# Designing a nanobody against the phosphocarrier protein HPr

A phenylalanine sits on a helix of the phosphocarrier protein HPr from Planctomycetota, its aromatic ring flanked by an isoleucine and an aspartate. This mix of greasy and charged side chains marks the site our nanobody faces.

Target sequence: MPQEEQPVATRRVVVREPNGLHMRPAETVARTAMRFDATITLMQGDHRVDAKSIFDLITLAAEEGSELDLRAEGPDAEAAAETLATLFKNKFETPPSPGGEPPAK

Starting nanobody: EVQLVESGGGVVQPGGSLRLSCAASGFTFSSYDMYWYRQAAGIERELIAAILTSGSADYVDSVKGRFTISRDNSENTMYLQMNSLRAEDTGLYYCATELRIRPGKRNRYWGQGTLVTVSS

Backbone model:
């Protein structure tokens, strides 16, 4: 399979946190995104950020109600997109470990 | 090898002050944002302060006005000045960074932590 034809998954997500995508929700998004090999981008208009970077996420300055486009590209793109979309839907409530599998290193 | 080494923790009375240091090595310190986290007993580590490569800083509400994060790129060291300490500030304090290891992939690195105890 050519490497340039990696799976792509996209979702529209909404910031539901009352104070927006501030430091704590941004950390949760980044930590969750780091579990996946896919390249994960969040976009607000022309602003594109690496969803695995706390700082990049904070620079979006996304307020409650902001709509962001999430794009995952890579071998686990669909799982990444679904997990992150669910995270936004659940107002960043993460269990200590997703069911069944501890993170490697 | 990436290393982050915290120091400066100790026992202090409420209202007191401490200054934490984080000595960094094994990466280009000036090219990466740096973070302080803390962990109280029975609680997950929480991000409390961030400092950008530019020197600009941001804080969670519970420490704003009391804590000041800073960095000295010539010494590869980040600092956390903690004033007006309260019992709830007791915990293990970690410095952290996120290094890009390839496009689309970042690893988070932690120090060993330095213990801050605020008690009378």
């Amino acid at each position: 399979m050519p490497q340039e034809e990696q799976p792509v998954a996209t979702r529209r997500v909404v910031v539901r946190e009352p104070n927006g995508l501030h430091m704590r929700p941004a950390e949760t998004v980044a930590r969750t995104a780091m579990r996946f090999d896919a390249t994960i981008t969040l976009m607000q208009g022309d602003h594109r950020v690496d969803a695995k970077s706390i700082f990049d996420l904070i620079t979006l300055a996304a307020e409650e109600g902001s709509e962001l486009d999430l794009r995952a590209e890579g071998p686990d793109a669909e799982a990444a997109a679904e997990t992150l979309a669910t995270l936004f839907k659940n107002k960043f409530e993460t269990p200590p470990s997703p069911g069944g599998e501890p993170p490697a290193k | 090898e990436v290393q982050l080494v915290e120091s400066g923790g100790g026992v202090v009375q409420p209202g007191g002050s401490l200054r934490l240091s984080c000595a960094a090595s094994g990466f280009t310190f000036s090219s990466y944002d740096m973070y302080w986290y803390r962990q109280a007993a029975g609680i997950e580590r929480e991000l409390i302060a961030a400092i950008l490569t530019s020197g600009s800083a941001d804080y969670v509400d519970s420490v704003k006005g009391r804590f000041t994060i800073s960095r000295d790129n010539s010494e590869n060291t980040m600092y956390l000045q903690m004033n007006s300490l309260r019992a709830e500030d007791t915990g293990l304090y970690y410095c952290a960074t996120e290094l890009r290891i390839r496009p689309g992939k970042r690893n988070r690195y932690w120090g060993q932590g330095t213990l801050v105890t605020v008690s009378s």

Every structure here is computer-generated, and every effect on binding is predicted from those structures rather than measured.

Numbering runs sequentially along each chain, not by an antibody scheme, and residues are the binder's unless marked as the target's. The nanobody starts out touching HPr with its framework and all three binding loops, CDR1 to CDR3. Each mutant is compared with the parent sequence, the best design so far.

## Glutamate 98 to glutamine

How does this mutation alter the interaction?

Result: The predicted interaction is diminished. In CDR3, Glu98 rests against target Met34 and Ile54 and hydrogen-bonds to the latter's backbone. Glutamine is similar in size, so the charge may matter, but the mutant has no reliable pose to inspect.

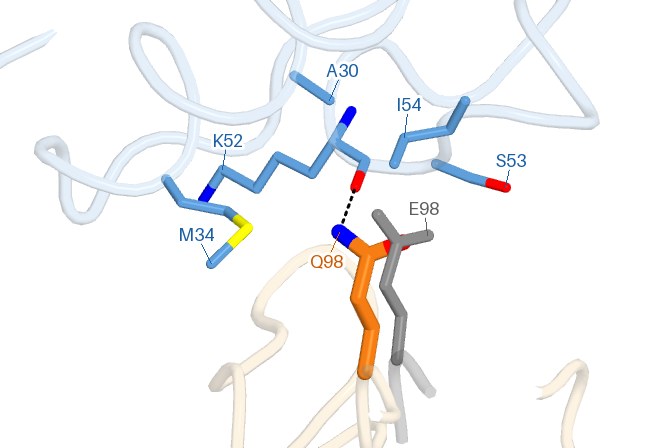
Glutamate 98 to glutamine, with the old side chain gray, the new one orange, and target residues including Met34 and Ile54 blue. Here and below, any dashes link polar atoms that lie close in one sampled model; the description keeps to bonds found in a majority of the models.

## Tyrosine 35 to isoleucine, tyrosine 59 to isoleucine, arginine 108 to threonine

What would you anticipate from these together?

Result: A decline in predicted binding. In the parent, Tyr35 (CDR1) meets target Ile54, Tyr59 (CDR2) grazes target Met23, and Arg108 (CDR3) forms a salt bridge with target Glu27. The mutant cannot be placed confidently, and no single mutation can be blamed.

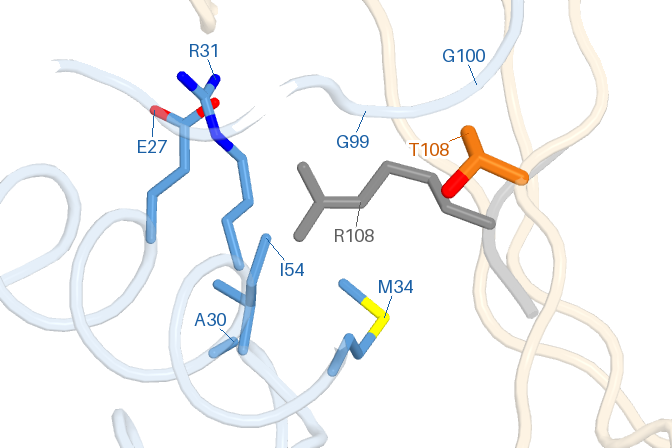
Arginine 108 to threonine, near target Glu27, Arg31 and Met34.

## Aspartate 33 to asparagine

Does this mutant show enhanced affinity over the parent sequence?

Result: No, predicted affinity is diminished. Asp33 in CDR1 lies against target Phe55. Asparagine keeps its shape without the charge, and with no dependable pose, the loss goes unexplained.

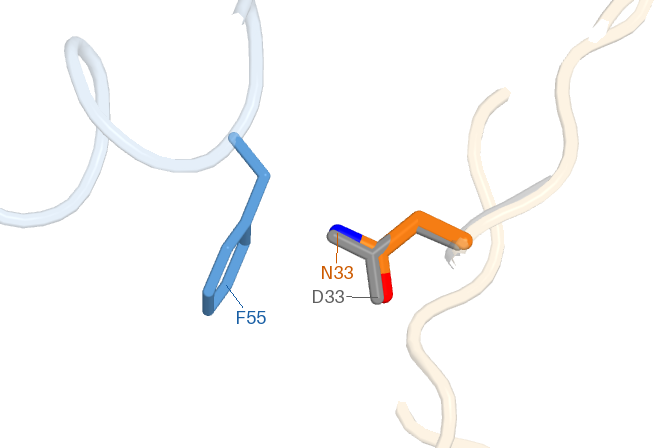
Aspartate 33 to asparagine, beside target Phe55.

## Tyrosine 35 to aspartate

Does this do anything to binding?

Result: Yes, it weakens predicted binding. The mutant's placement is uncertain, but a short, charged side chain probably makes a poor substitute for a ring against the greasy target Ile54.

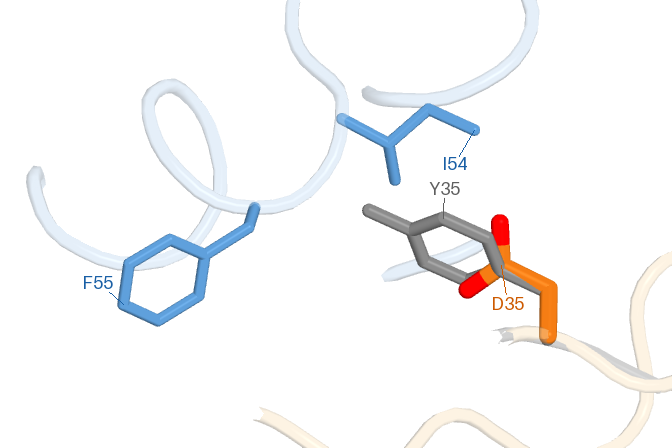
Tyrosine 35 to aspartate, laid onto the parent's pose near target Ile54 and Phe55.

## Aspartate 33 to tryptophan

Stronger binder, weaker binder, or no change?

Result: A weaker binder, by prediction. A second ring might seem a natural partner for target Phe55, yet no convincing pose emerges. Tryptophan may be too bulky here.

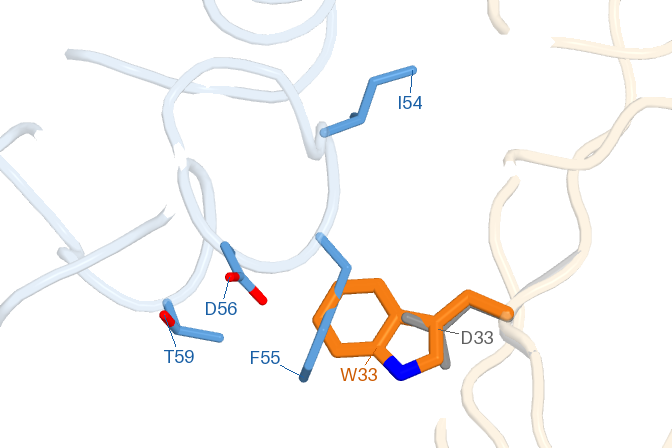
Aspartate 33 to tryptophan, laid onto the parent's pose near target Phe55 and Asp56.

## Tyrosine 35 to tryptophan, aspartate 58 to methionine, arginine 102 to lysine

How do these mutations alter the interaction?

Result: The modelled interaction is diminished. The parent sets Tyr35 against target Ile54 and Asp58 (CDR2) against target Met23, while Arg102 (CDR3) just reaches target Asp37. The mutant yields no trustworthy structure, and the three effects cannot be separated.

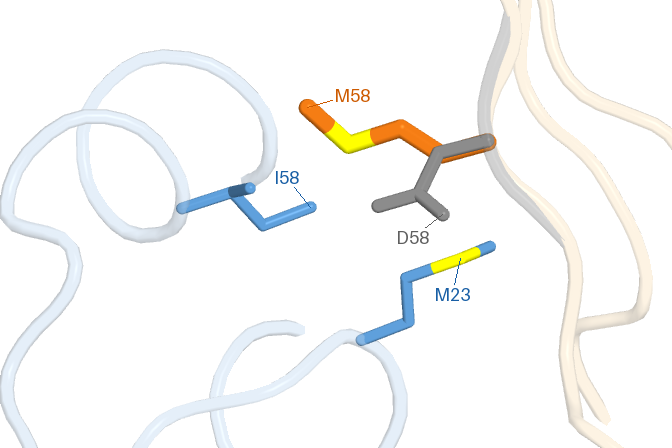
Aspartate 58 to methionine, laid onto the parent's pose near target Met23 and Ile58.

## Leucine 52 to serine, asparagine 107 to glutamate, arginine 108 to leucine

What outcome would you expect from this combination?

Result: A large predicted improvement, and this mutant becomes the parent sequence. Arg108 pairs with target Glu27 but also sits near the like-charged target Arg31. Leucine gives up the salt bridge and lies against target Arg31 and Met34, plausibly trading repulsion for nonpolar contact.

In CDR2, Ser52 still touches target Phe55, with less bulk. In CDR3, Glu107 brushes target Met34, where asparagine has no steady partner. Elsewhere, Asp33 now sits close to another negative charge, target Asp56. Because the mutations arrive together, none can claim the gain alone.

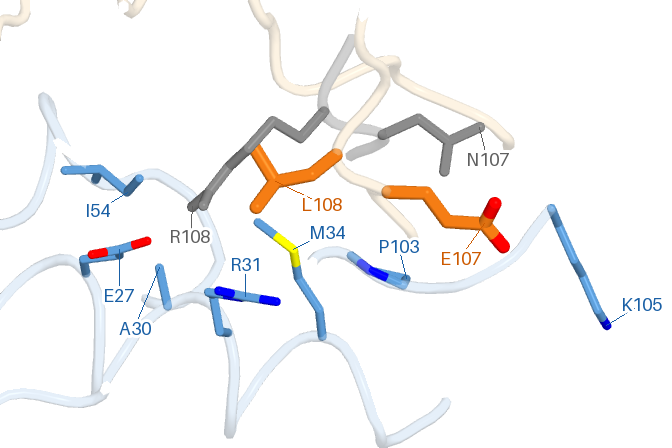
Arginine 108 to leucine and asparagine 107 to glutamate, near target Glu27, Arg31 and Met34.

## Lysine 105 to tyrosine

Is affinity enhanced over the new parent?

Result: No, predicted affinity is comparable, so the parent stays. Lys105 in CDR3 forms a salt bridge with target Asp37 and a hydrogen bond to the backbone of target Met34. Tyrosine only skims this region, which suggests those bonds are dispensable.

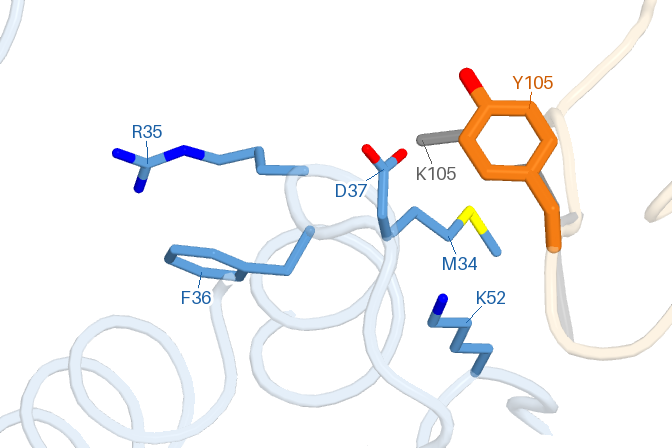
Lysine 105 to tyrosine, near target Met34, Phe36 and Asp37.

## Isoleucine 51 to tyrosine

Does this affect binding at all?

Result: Not really, it is predicted to be neutral. Either side chain at this CDR2 position makes only glancing contact with target Phe55. Asp33 loses its contact with that ring at no apparent cost.

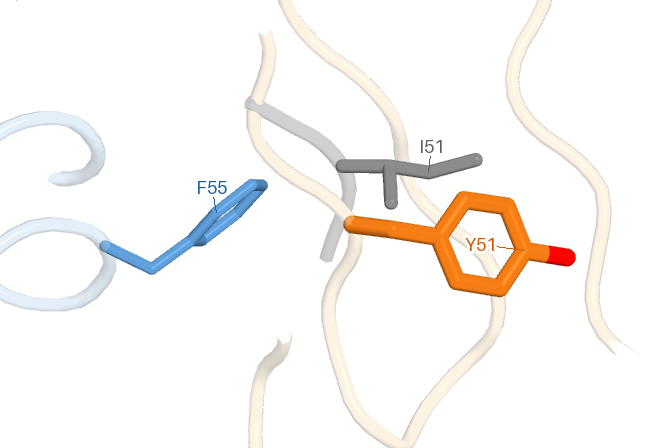
Isoleucine 51 to tyrosine, near target Phe55.

## Serine 52 to tyrosine

Would you call this stronger, weaker or unchanged?

Result: A far weaker binder is predicted. Tyrosine still meets target Phe55, but Asp33 loses touch with the ring, and Tyr35 loses the hydrogen bond it makes in this parent to the backbone of target Phe55. The added bulk may push the surfaces out of register.

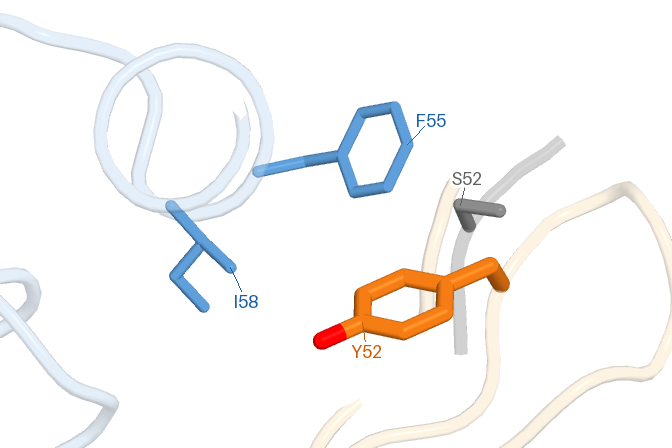
Serine 52 to tyrosine, near target Phe55 and Ile58.

## Serine 52 to methionine

How does a flexible side chain here alter the interaction?

Result: The computed interaction is greatly diminished. Methionine touches target Phe55 as serine does, so the contacts do not explain the drop. Together with the tyrosine mutant, it suggests that this position has little room.

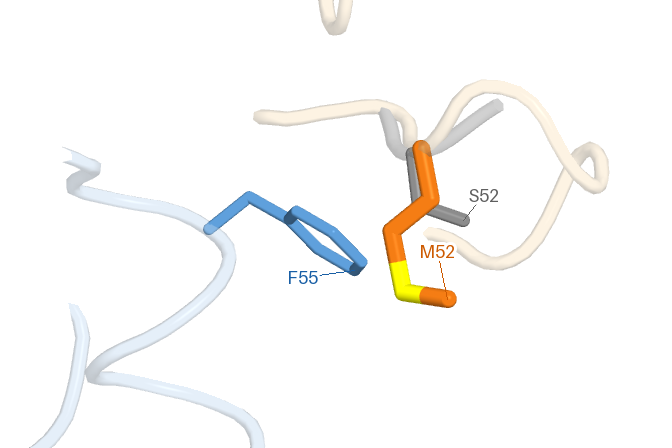
Serine 52 to methionine, beside target Phe55.

## Tyrosine 35 to aspartate, serine 52 to tyrosine, arginine 106 to phenylalanine

What would you anticipate for this trio?

Result: A steep predicted decline, with no credible pose. Tyr35 no longer offers its ring to target Ile54, and position 106 in CDR3 cannot keep its salt bridge with target Asp50. The first two mutations each fare badly alone, so we learn little about the third.

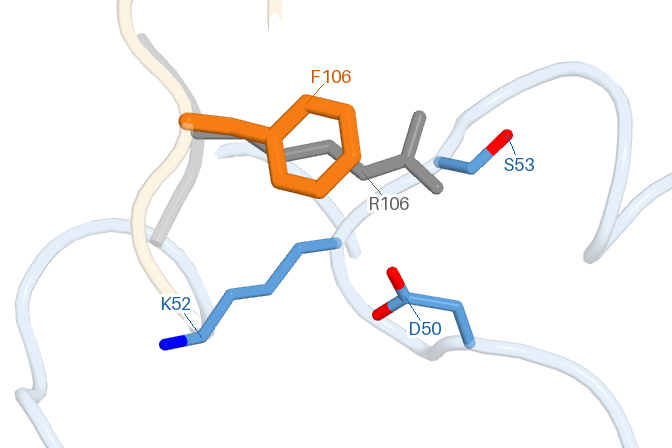
Arginine 106 to phenylalanine, laid onto the parent's pose near target Asp50 and Lys52.

## Aspartate 33 to valine

Does valine raise affinity above the parent's?

Result: No, predicted affinity falls. Valine keeps contact with target Phe55 and removes the like charge near target Asp56, while framework Leu47 gains contact with target Ile54. Removing the charge is not enough, perhaps because a branched, nonpolar side chain suits this partly polar spot poorly.

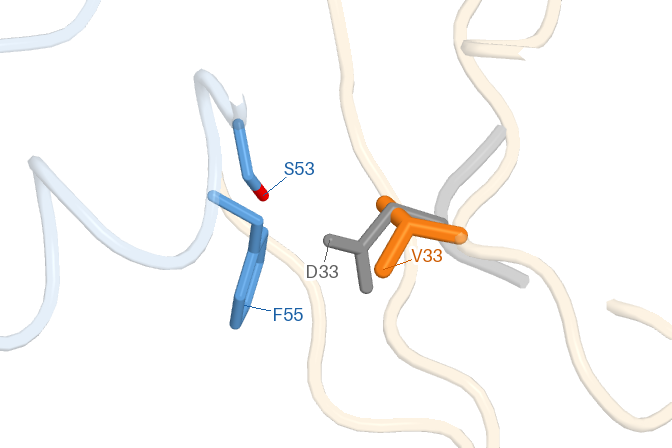
Aspartate 33 to valine, near target Ser53 and Phe55.

## Aspartate 58 to isoleucine

Does this make any difference to binding?

Result: Not really, the prediction is about the same. Isoleucine keeps the contact with target Met23 and also reaches target Phe55 and Ile58. A broader greasy contact does not guarantee a better design, and the mutation is not kept.

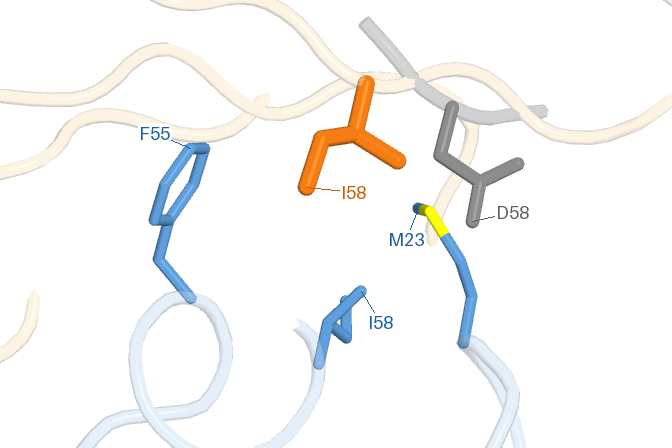
Aspartate 58 to isoleucine, near target Met23, Phe55 and Ile58.

## Arginine 106 to histidine

Where does this belong: stronger, weaker or no change?

Result: No change in predicted binding. The salt bridge with target Asp50 becomes a hydrogen bond, contact with target Lys52 remains, and target Met34 comes within reach. These exchanges may balance out, and arginine stays.

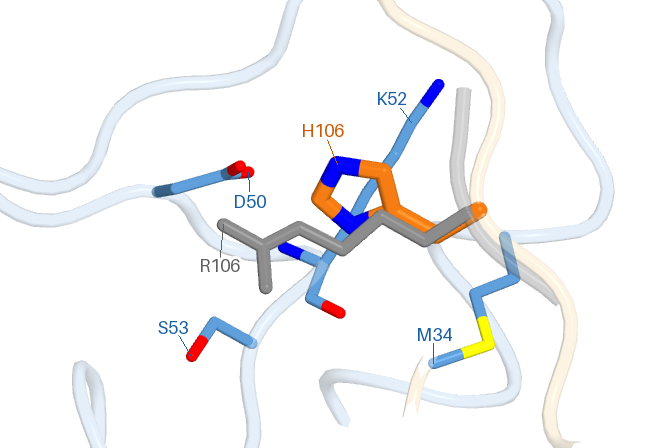
Arginine 106 to histidine, near target Met34, Asp50 and Lys52.

## Glutamate 98 to tyrosine

What does this mutation do to the interaction?

Result: The predicted interaction is diminished. Tyrosine lies against target Arg31, Met34 and Ile54 but forfeits the hydrogen bond to the backbone of target Ile54. Tyr35 loses its backbone bond too, and new framework contacts with target Arg24 suggest that the nanobody shifts. Since glutamine also fares worse, the carboxylate itself probably matters.

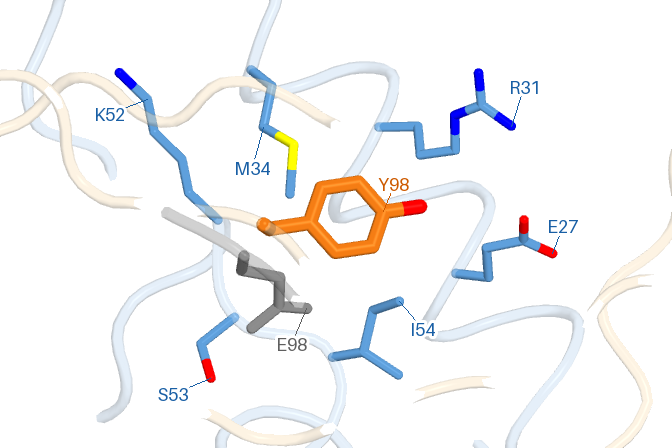
Glutamate 98 to tyrosine, near target Arg31, Met34 and Ile54.

## Aspartate 33 to methionine, tyrosine 35 to leucine, alanine 50 to isoleucine

What would you expect from three nonpolar replacements?

Result: A large decline in predicted binding. Met33 stays against target Phe55, but Leu35 hardly reaches target Ile54 and cannot make tyrosine's hydrogen bond. In CDR2, Ile50 keeps alanine's contact with target Met23 and loses the one with target Phe55. Any of these changes could contribute.

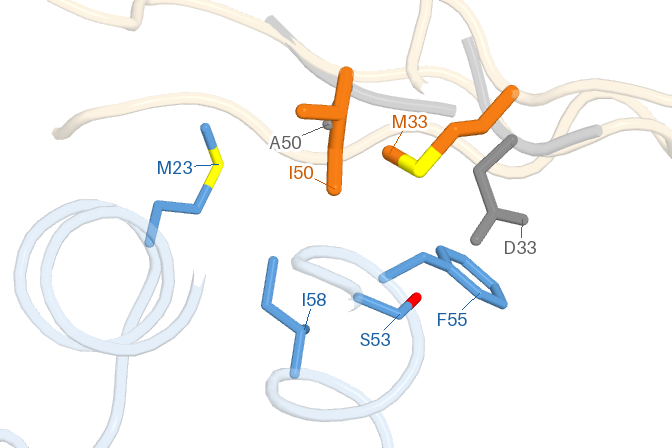
Alanine 50 to isoleucine and aspartate 33 to methionine, near target Met23 and Phe55.

## Alanine 50 to phenylalanine, serine 52 to threonine, arginine 106 to lysine

Does this mutant show enhanced affinity?

Result: No, computed affinity is diminished. Locally little is lost: Phe50 adds contact with target Ile58, Thr52 still meets target Phe55, and Lys106 keeps the salt bridge with target Asp50. However, Asp33 slips off target Phe55 and Tyr35 loses its backbone hydrogen bond, possibly through crowding in CDR2.

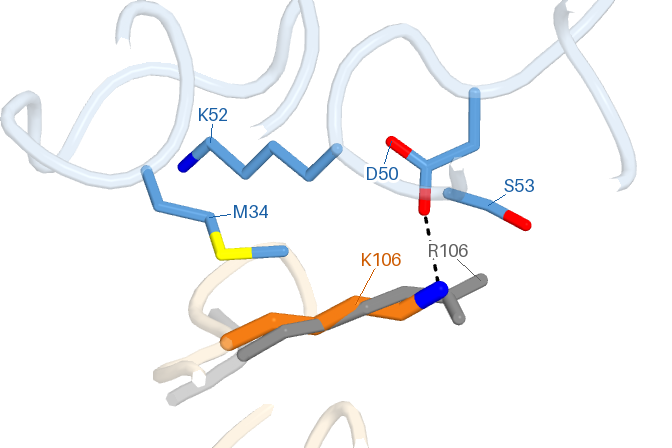
Arginine 106 to lysine, near target Asp50 and Lys52.

## Aspartate 33 to asparagine, in the current parent

Does this mutation do anything to binding alongside Ser52, Glu107 and Leu108?

Result: Yes, it strengthens predicted binding and is carried forward. Asn33 stays against target Phe55, sheds the like charge near target Asp56, and hydrogen-bonds to target Ser53 and Asp56. Leu47 also gains contact with target Ile54, and Lys105 bonds to the backbone of target Phe36.

The same mutation fares worse in the starting nanobody, where Asp33 shows no close approach to target Asp56. Asparagine probably pays off only once its polar partners are within reach.

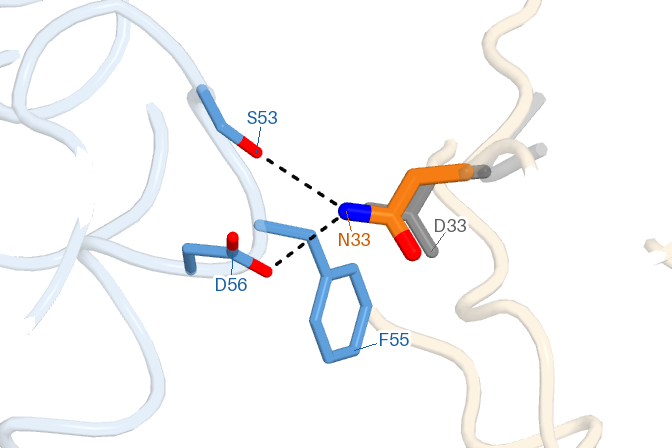
Aspartate 33 to asparagine, near target Ser53, Phe55 and Asp56.

## The resulting nanobody

The best design carries aspartate 33 to asparagine, leucine 52 to serine, asparagine 107 to glutamate and arginine 108 to leucine. It is predicted to bind far better than the start, and its interface is modelled with confidence.

Final sequence: EVQLVESGGGVVQPGGSLRLSCAASGFTFSSYNMYWYRQAAGIERELIAAISTSGSADYVDSVKGRFTISRDNSENTMYLQMNSLRAEDTGLYYCATELRIRPGKRELYWGQGTLVTVSS

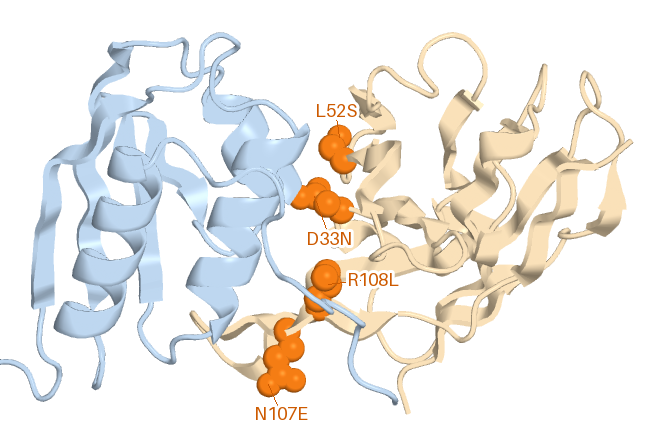
The whole final complex, with the target pale blue, the binder pale orange, and side chains that differ from the start as orange spheres.

## What this target wants from a binder

The predictions favor a close fit around target Ile54 and Phe55. Glutamate at 98 and tyrosine at 35 hydrogen-bond to the backbone there, and every mutant replacing either fares worse. Around the ring, they favor a small residue at 52 and, in the final setting, a neutral hydrogen-bonding amide at 33. Alanine at 50 and leucine at 108, against target Arg31, also look suitable, though that evidence comes only from combined mutations.

Framework Tyr37 and Leu47 support the interface at target Glu27 and Met23, but no mutant tests them. Positions 51, 58, 105 and 106 each tolerate a substitution, even where a salt bridge is lost.

The predictions argue against bulk at 52, nonpolar side chains at 33, and extra contact bought at the price of the backbone hydrogen bonds from Tyr35 and Glu98.